Side-chain recognition between a minibinder and a Paenibacillus protein

The target was a mandelate racemase/muconate lactonizing enzyme N-terminal domain-containing protein from Paenibacillus, or possibly one domain of it, with this sequence: MLSVSIQDSSFPPEQPRYVSVSRIEVFVIPALAVDSAGYRVCLRISSDLGYGWGEQFVSDSEPSLQLDRWSPLLRTFIGRFPLTSLAERLTERIAESINPDNRAYRLFAAAVQQFLHADAQRSPLSADSAFSEESVLQRRAVAYLSVD

The starting design was a minibinder of 94 residues: SIRLSLKELKEGIEELRKALNEAPADDPEAGKRIKESAKILYKIFVENHPEDTPEVREVEELFLDLWHDLYVKFRLDRFGSAFRENYEKLFRRR

In silico complex, binder last:
């Protein structure tokens, strides 16, 4: 049975975009907000697509961070993955976890959303403020985790 | 509603910096008092100076420096062994 292709203005599905994640860094910065105190927790993905950033405020009233538990969790995301597969795996991990480990996955997922948004818009990631952020992170962070 | 100028806010931060420097590291109640005072002063700062100017950013930087140093003095090692190993990589001073 022969099939007939009709070419129209629809393009074939986009090629899956890959990301090669070489390093994941977490910075914990004491922070003040109106009426509260806590931490700015910043995650940076180093990849062949550039830096991806996630950030979360963690109030002093929330459970303590246990960064040493995050290292093996985050290490499973070092490597080369299709972006959609990475996002799907993060969704599964978040749904499976009901404890503080969800913070690591949610923070990483926020950073991955920058790659997904750039891919969906067919635009490069912004490399804008990485050098400025690095200086602030070095000066202000009180905890640091690097996974490679 | 308390109104403080940027100059008065800097002076308040300096007073808290002196209190921080003088407080013993093994006196958590001193740290708590300084923390609460810094929170009150910061709230006044944000409410009185919402504009985004270099002068306001300078005061915010002083708050963040104070807050960082307060944390370091009284709350070290809350993040487990990964903290110590990676902290030296990031925060070695020249």
């Amino acid at each position: 049975m022969l099939s007939v292709s009709i070419q129209d203005s629809s393009f074939p599905p986009e090629q899956p975009r890959y990301v090669s994640v070489s390093r994941i860094e977490v910075f914990v910065i004491p922070a003040l907000a109106v009426d509260s105190a806590g931490y700015r927790v910043c995650l940076r993905i180093s990849s062949d697509l550039g830096y991806g950033w996630g950030e979360q405020f963690v109030s002093d009233s929330e459970p303590s961070l246990q960064l040493d538990r995050w290292s093996p969790l985050l290490r499973t995301f070092i490597g080369r993955f299709p972006l959609t597969s990475l996002a799907e795996r993060l969704t599964e991990r978040i749904a499976e976890s009901i404890n503080p480990d969800n913070r690591a996955y949610r923070l990483f997922a926020a950073a991955v959303q920058q790659f997904l948004h750039a891919d969906a818009q067919r635009s490069p990631l912004s490399a804008d403020s990485a050098f400025s952020e690095e200086s602030v992170l070095q000066r202000r962070a009180v905890a640091y985790l690097s996974v490679d | 509603s308390i109104r403080l100028s940027l100059k008065e806010l800097k002076e308040g931060i300096e007073e808290l910096r002196k209190a921080l420097n003088e407080a013993p590291a093994d006196d958590p109640e001193a740290g708590k008092r300084i923390k609460e005072s810094a929170k009150i002063l910061y709230k006044i700062f944000v409410e009185n100076h919402p504009e985004d100017t270099p002068e306001v950013r300078e005061v915010e930087e002083l708050f963040l420096d104070l807050w960082h140093d307060l944390y370091v003095k009284f709350r070290l090692d809350r993040f487990g062994s990964a903290f110590r190993e990676n902290y030296e990589k990031l925060f070695r001073r020249r």

The site combined strands, loops and helical segments. Target residues Pro30 to Tyr39 formed a largely nonpolar stretch, interrupted by acidic Asp35, that faced the binder's second and third helices. Target Arg139 and Arg140 met acidic side chains on the third helix. The binder's following loop reached target Leu65 and Leu67, and its fourth helix lay against the target strand from Val142 to Leu145.

All structures and outcomes were computed rather than measured, so every effect on binding is a prediction. Each edit was made in the working design, the best one up to that point, and judged against it.

The first design carried Lys35Asn in the binder's second helix, where the lysine had formed a salt bridge with target Asp60. It ranked lower than the start. No reliable bound arrangement emerged, so the new contacts could not be read. Asparagine is short and neutral, and the loss of the charge pair was a likely cause.

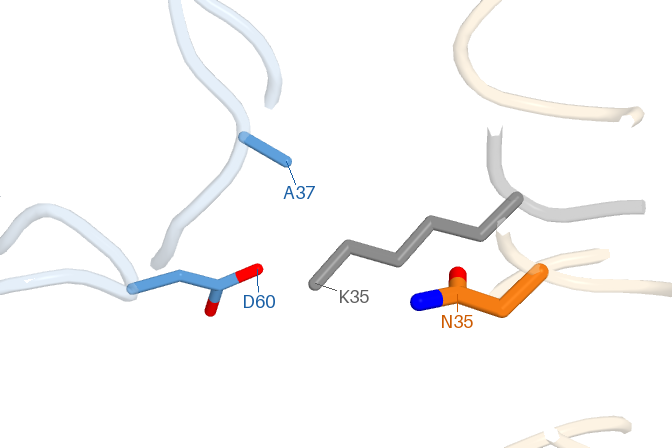
Binder edit Lys35Asn with target Ala37 and Asp60, showing the old side chain in gray, the new one in orange and the target's residues in blue. Here and below, any dashes link polar atoms that lie close in one sampled model; the discussion ignores those that don't recur across predictions.

Leu64Val altered a third-helix leucine that had rested against target Arg140. The edit was predicted to weaken binding, and the binder's placement became uncertain. Valine has less reach than leucine and is less suited to a helix, and either property might have been responsible.

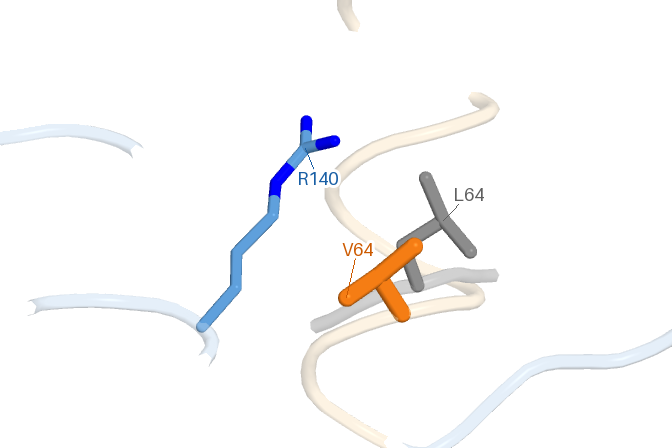
Binder edit Leu64Val beside target Arg140.

In the second helix, Tyr42Asp replaced a ring that had lain against target Leu32 and Ala33. Computed binding went down, and the model did not settle on a complex. A small charged group was probably a poor partner for these nonpolar residues, since burying it would strip away its water without compensation.

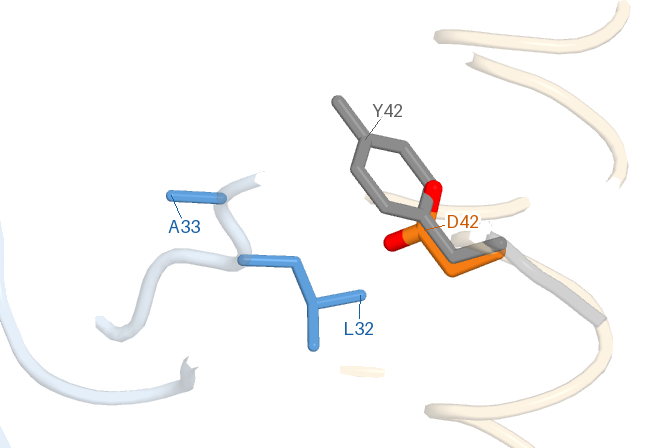
Binder edit Tyr42Asp with target Leu32 and Ala33, the variant overlaid on the earlier design's pose.

Asp65Tyr put an aromatic ring on the third helix in place of a carboxylate that had paired with target Arg140. This design ranked lower and gave no dependable docking geometry. Tyrosine can stack against arginine, but here it apparently could not substitute for a salt bridge.

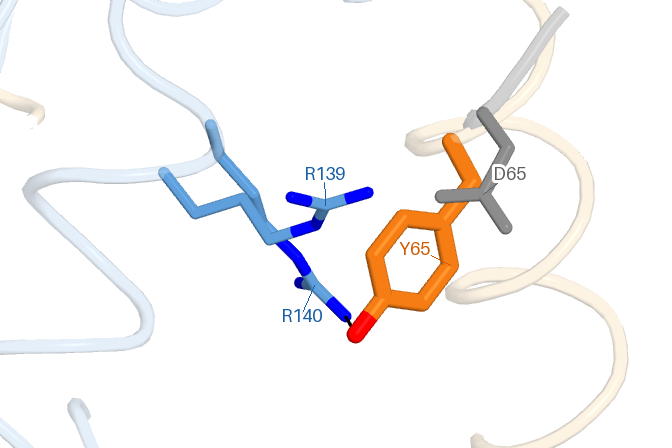
Binder edit Asp65Tyr with target Arg139 and Arg140.

In the fourth helix, Leu90Phe enlarged a side chain that had touched target Phe27, Gln138 and Tyr144. Computed binding was essentially unchanged, and the edit was not kept. Of those partners, the phenylalanine retained only Tyr144, while binder Phe83 exchanged its contact with target Val142 for one with target Leu67. This region seemed able to accommodate either hydrophobic residue.

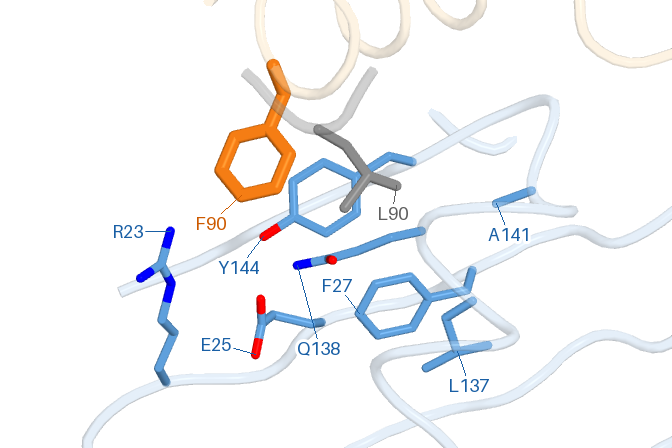
Binder edit Leu90Phe among target Arg23, Glu25, Phe27, Leu137, Gln138, Ala141 and Tyr144.

Glu61Gln neutralized a third-helix residue that had formed salt bridges with target Arg139 and Arg140, along with a backbone hydrogen bond to the latter. The modelled interface deteriorated, leaving the binder without a well-defined position. Because glutamine is nearly the same size and shape as glutamate, the result pointed to the negative charge as the useful feature.

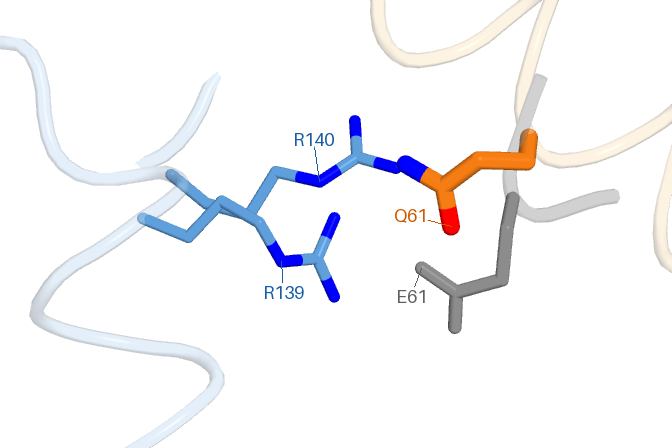
Binder edit Glu61Gln with target Arg139 and Arg140.

Asp65Ser returned to the aspartate paired with target Arg140, this time with a small polar replacement. It was predicted to impair binding, and no trustworthy complex was obtained. Serine and tyrosine differ greatly in size but both lack a charge, which suggested that the missing salt bridge lay behind both results.

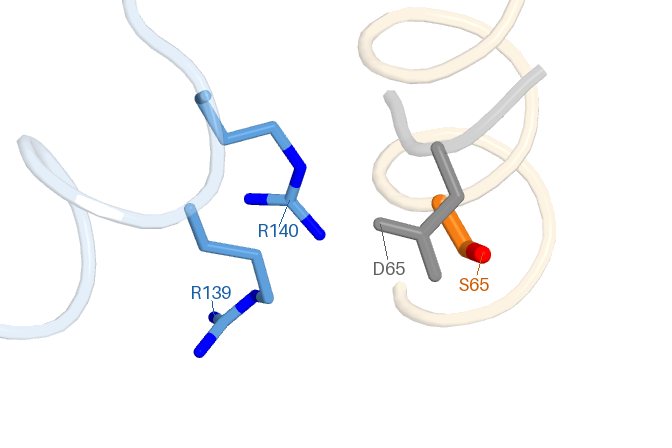
Binder edit Asp65Ser with target Arg139 and Arg140, the variant superimposed on the earlier design's pose.

With Tyr42Val, a compact nonpolar residue replaced the ring that had covered target Leu32 and Ala33. The design ranked lower, and its mode of binding was unresolved. Taken with the aspartate variant, this implied that the position needed the reach or broad face of the ring, although both replacements are also poor helix formers.

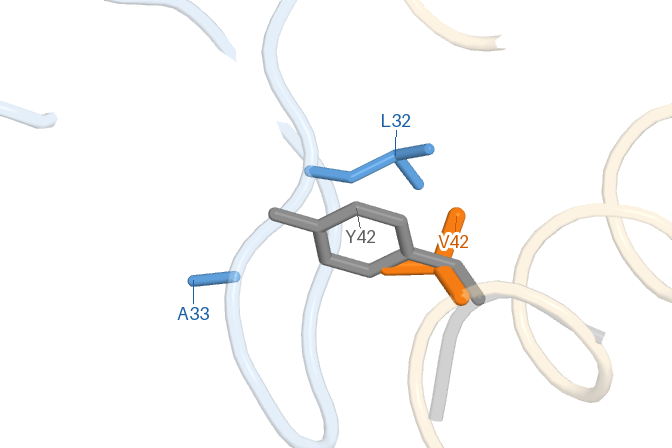
Binder edit Tyr42Val with target Leu32 and Ala33, the variant placed on the earlier design's pose.

Asn86Arg changed a fourth-helix residue that had hydrogen bonded to the backbone of target Tyr144 and packed against that residue and Leu145. Computed binding went down, so the start remained the working design. The complex was too uncertain for contacts to be assigned. A long, positively charged side chain may have been hard to fit so close to the target strand.

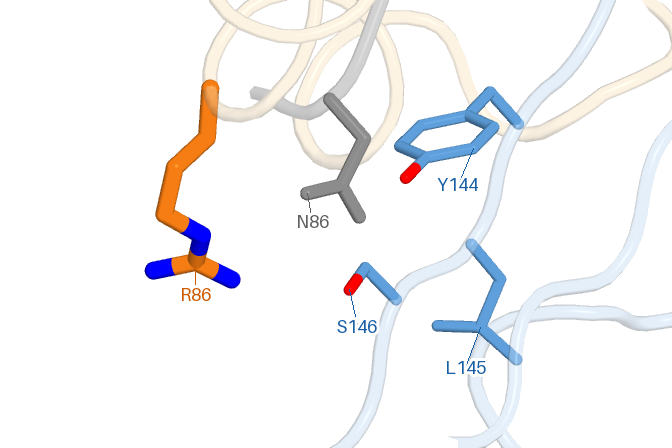
Binder edit Asn86Arg with target Tyr144, Leu145 and Ser146, the variant overlaid on the earlier design's pose.

Tyr71Val shortened a third-helix side chain that had sat against target Pro30 and Tyr39. The design ranked far higher and became the working design. Valine kept both partners and also touched target Val142. Nearby, binder Trp67 gained a hydrogen bond to the backbone of target Gly38, and binder His68 came against target Pro30. Binder Glu61 lost its backbone hydrogen bond to target Arg140, and binder Phe83 its contact with target Val142. The tyrosine had perhaps been too bulky, with the smaller residue letting the helix seat more closely.

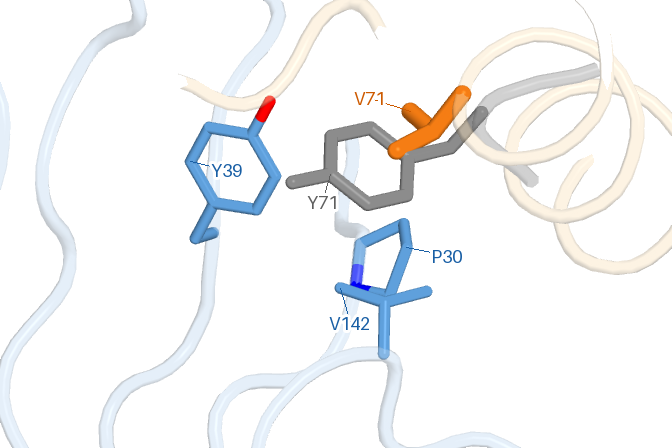
Binder edit Tyr71Val with target Pro30, Tyr39 and Val142.

In the loop after the third helix, Arg78Asn replaced a residue that had only grazed target Ser64 and Leu65. The edit was predicted to strengthen binding and was carried forward with Val71. Asparagine made equally marginal contact with the same residues, so the contacts did not explain the gain. Its ease in adopting turn conformations may have suited the loop.

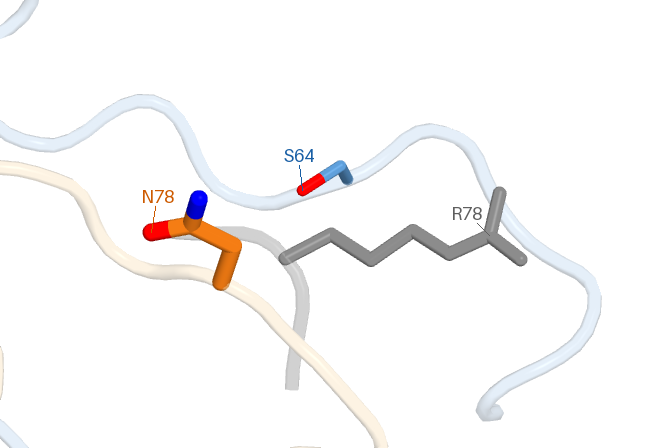
Binder edit Arg78Asn near target Ser64.

Asp77Val changed the adjacent loop residue, which had both packed against target Tyr39 and hydrogen bonded to it. The modelled interface deteriorated, and the aspartate was retained. Valine preserved the packing but lost the hydrogen bond, while binder Phe79 picked up a contact with target Leu67. The polar interaction appeared to be worth more than the added nonpolar contact.

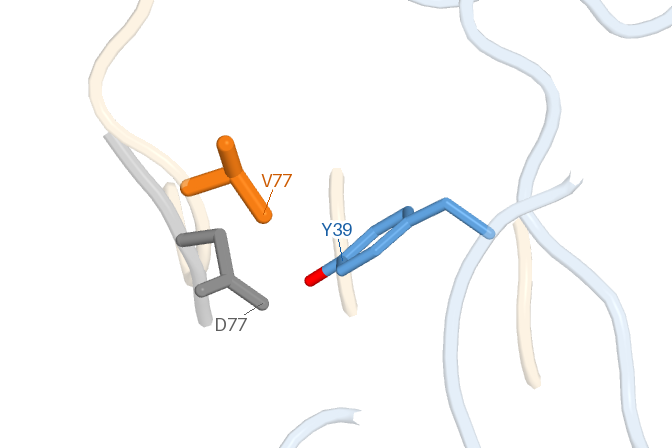
Binder edit Asp77Val beside target Tyr39.

His68Tyr placed a larger ring on the third helix, where histidine had been touching target Pro30 and Val142. The design ranked about level with the working design and was set aside. Tyrosine held those contacts, reached target Arg140 and hydrogen bonded to the backbone of target Ala141. The additions brought no evident benefit, possibly because they only repaid the cost of displacing water.

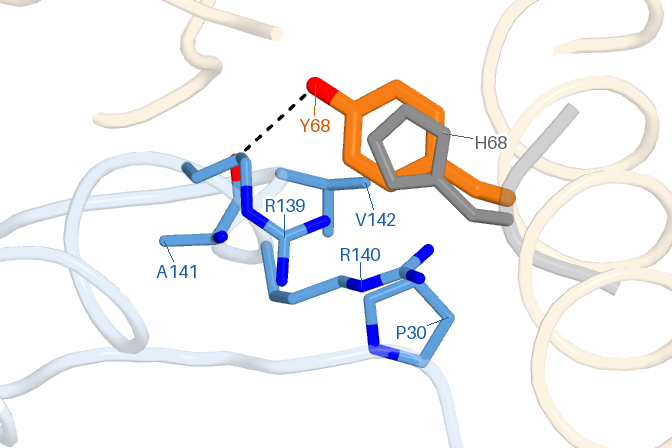
Binder edit His68Tyr with target Pro30, Arg139, Arg140, Ala141 and Val142.

Asn78Leu introduced a hydrophobic side chain at the loop position that had brushed target Ser64 and Leu65. Computed binding went down sharply, and asparagine stayed. Leucine packed against target Tyr39 and Ser64, and binder Phe79 and Phe91 gained contacts with target Leu67 and Arg139, respectively. On the binder's third helix, however, Trp67 lost its hydrogen bond to target Gly38, His68 left target Pro30, and Val71 left target Tyr39. Leucine seemed to make its own contacts at the expense of the helix's fit, which the lightly engaged asparagine had left intact.

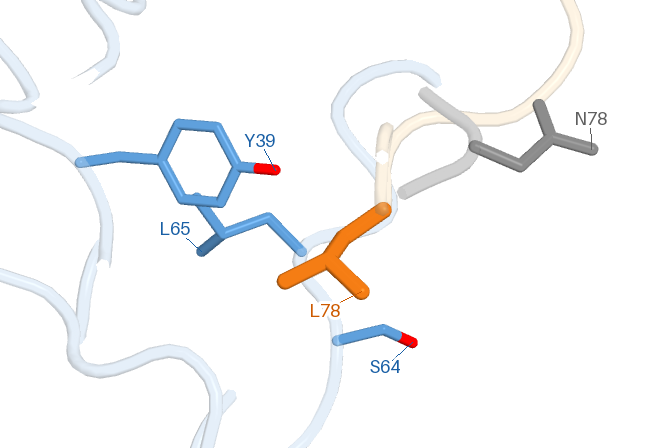
Binder edit Asn78Leu with target Tyr39, Ser64 and Leu65.

On the second helix, Lys39Val replaced a lysine that had lain against target Ser36 and Ala37. The modelled interface improved, and the edit joined Val71 and Asn78 in the working design. Valine kept these contacts and added target Asp35. Binder Lys43 also packed against that aspartate, and binder Asn78 gained a backbone hydrogen bond to target Ser64. The old lysine had formed no salt bridge with the target, so a compact nonpolar group probably matched the loop better without sacrificing a charge pair.

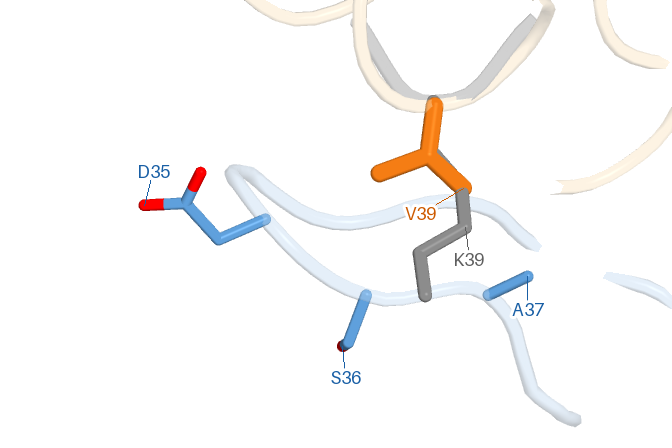
Binder edit Lys39Val with target Asp35, Ser36 and Ala37.

Asn86Asp converted the fourth-helix amide, which still touched target Tyr144 and bonded to its backbone, into a carboxylate. Predicted binding stayed about the same, and the edit was not adopted. Aspartate made no persistent contact with the target. The hydrogen bond therefore looked dispensable in this setting, and the earlier result with arginine more likely reflected its bulk or positive charge.

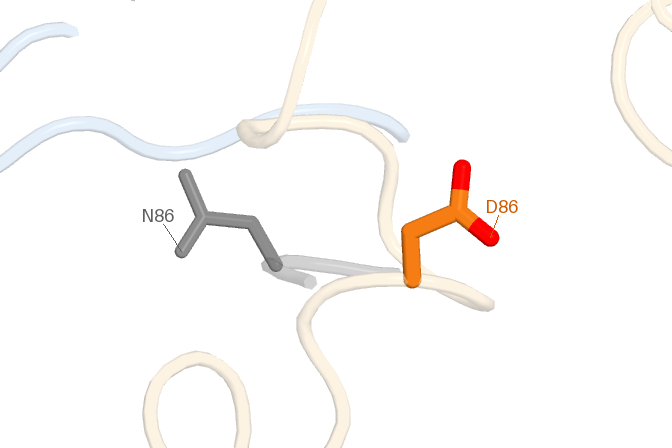
Binder edit Asn86Asp, with the earlier binder overlaid on the new pose and no target residue near enough to be drawn.

Tyr87Phe removed the hydroxyl from a fourth-helix ring that had made only glancing contact with target Val142. The ranking hardly moved, and the working design kept its tyrosine. Phenylalanine rested more fully against the same valine, which suggested that neither this packing nor the hydroxyl was decisive.

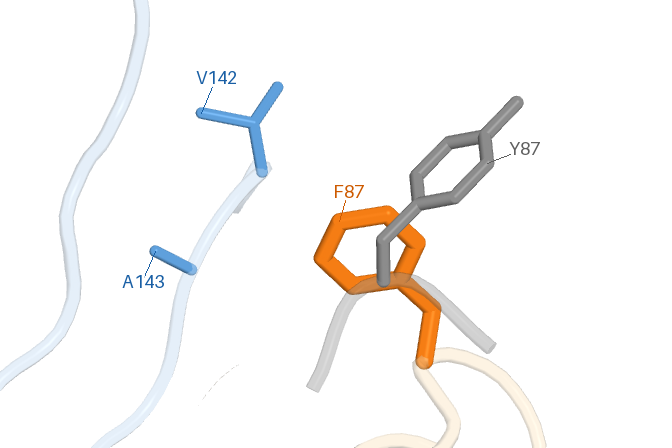
Binder edit Tyr87Phe with target Val142 and Ala143.

The best design overall combined Lys39Val, Tyr71Val and Arg78Asn. It ranked far higher than the start, and its interface was predicted with confidence. Its sequence was: SIRLSLKELKEGIEELRKALNEAPADDPEAGKRIKESAVILYKIFVENHPEDTPEVREVEELFLDLWHDLVVKFRLDNFGSAFRENYEKLFRRR

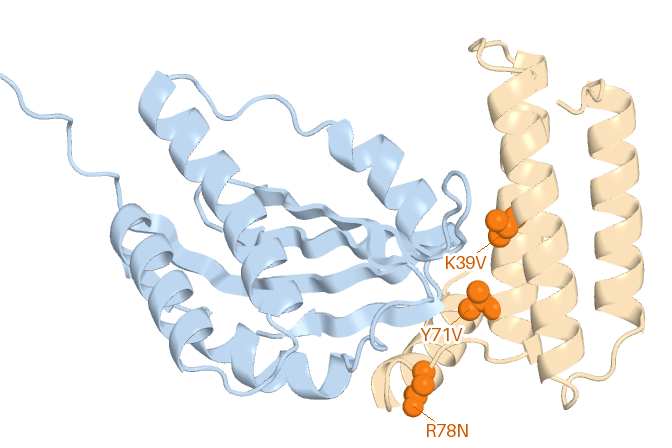
The whole final complex, with the target in pale blue, the binder in pale orange and the side chains that differ from the start as orange spheres.

Against this target, the predictions favored a nonpolar centre flanked by matched charges. The binder did best with acidic Glu61 and Asp65 facing target Arg140, and with basic Lys35 facing target Asp60. Binder Lys43 likewise paired with target Asp35, while binder Trp67 and Phe79 packed broadly around target Pro30 and Val28, respectively, although no edit tested these three residues. The preferred side-chain size depended on the position. The larger Tyr42 and Leu64 of the binder were favored over valine, whereas valine was favored at binder position 39, against the target's Asp35 to Ala37 loop, and above all at position 71, against target Pro30 and Tyr39.

In the binder's loop, the predictions favored small polar residues, Asp77 and Asn78, and they tolerated conservative changes at binder positions 68, 86, 87 and 90. They argued against neutralizing the tested salt bridges, shrinking binder positions 42 and 64, placing arginine at 86, or making 77 and especially 78 hydrophobic. Added contacts did not by themselves improve predicted binding, least of all when the third helix lost part of its fit against target Pro30, Gly38 and Tyr39.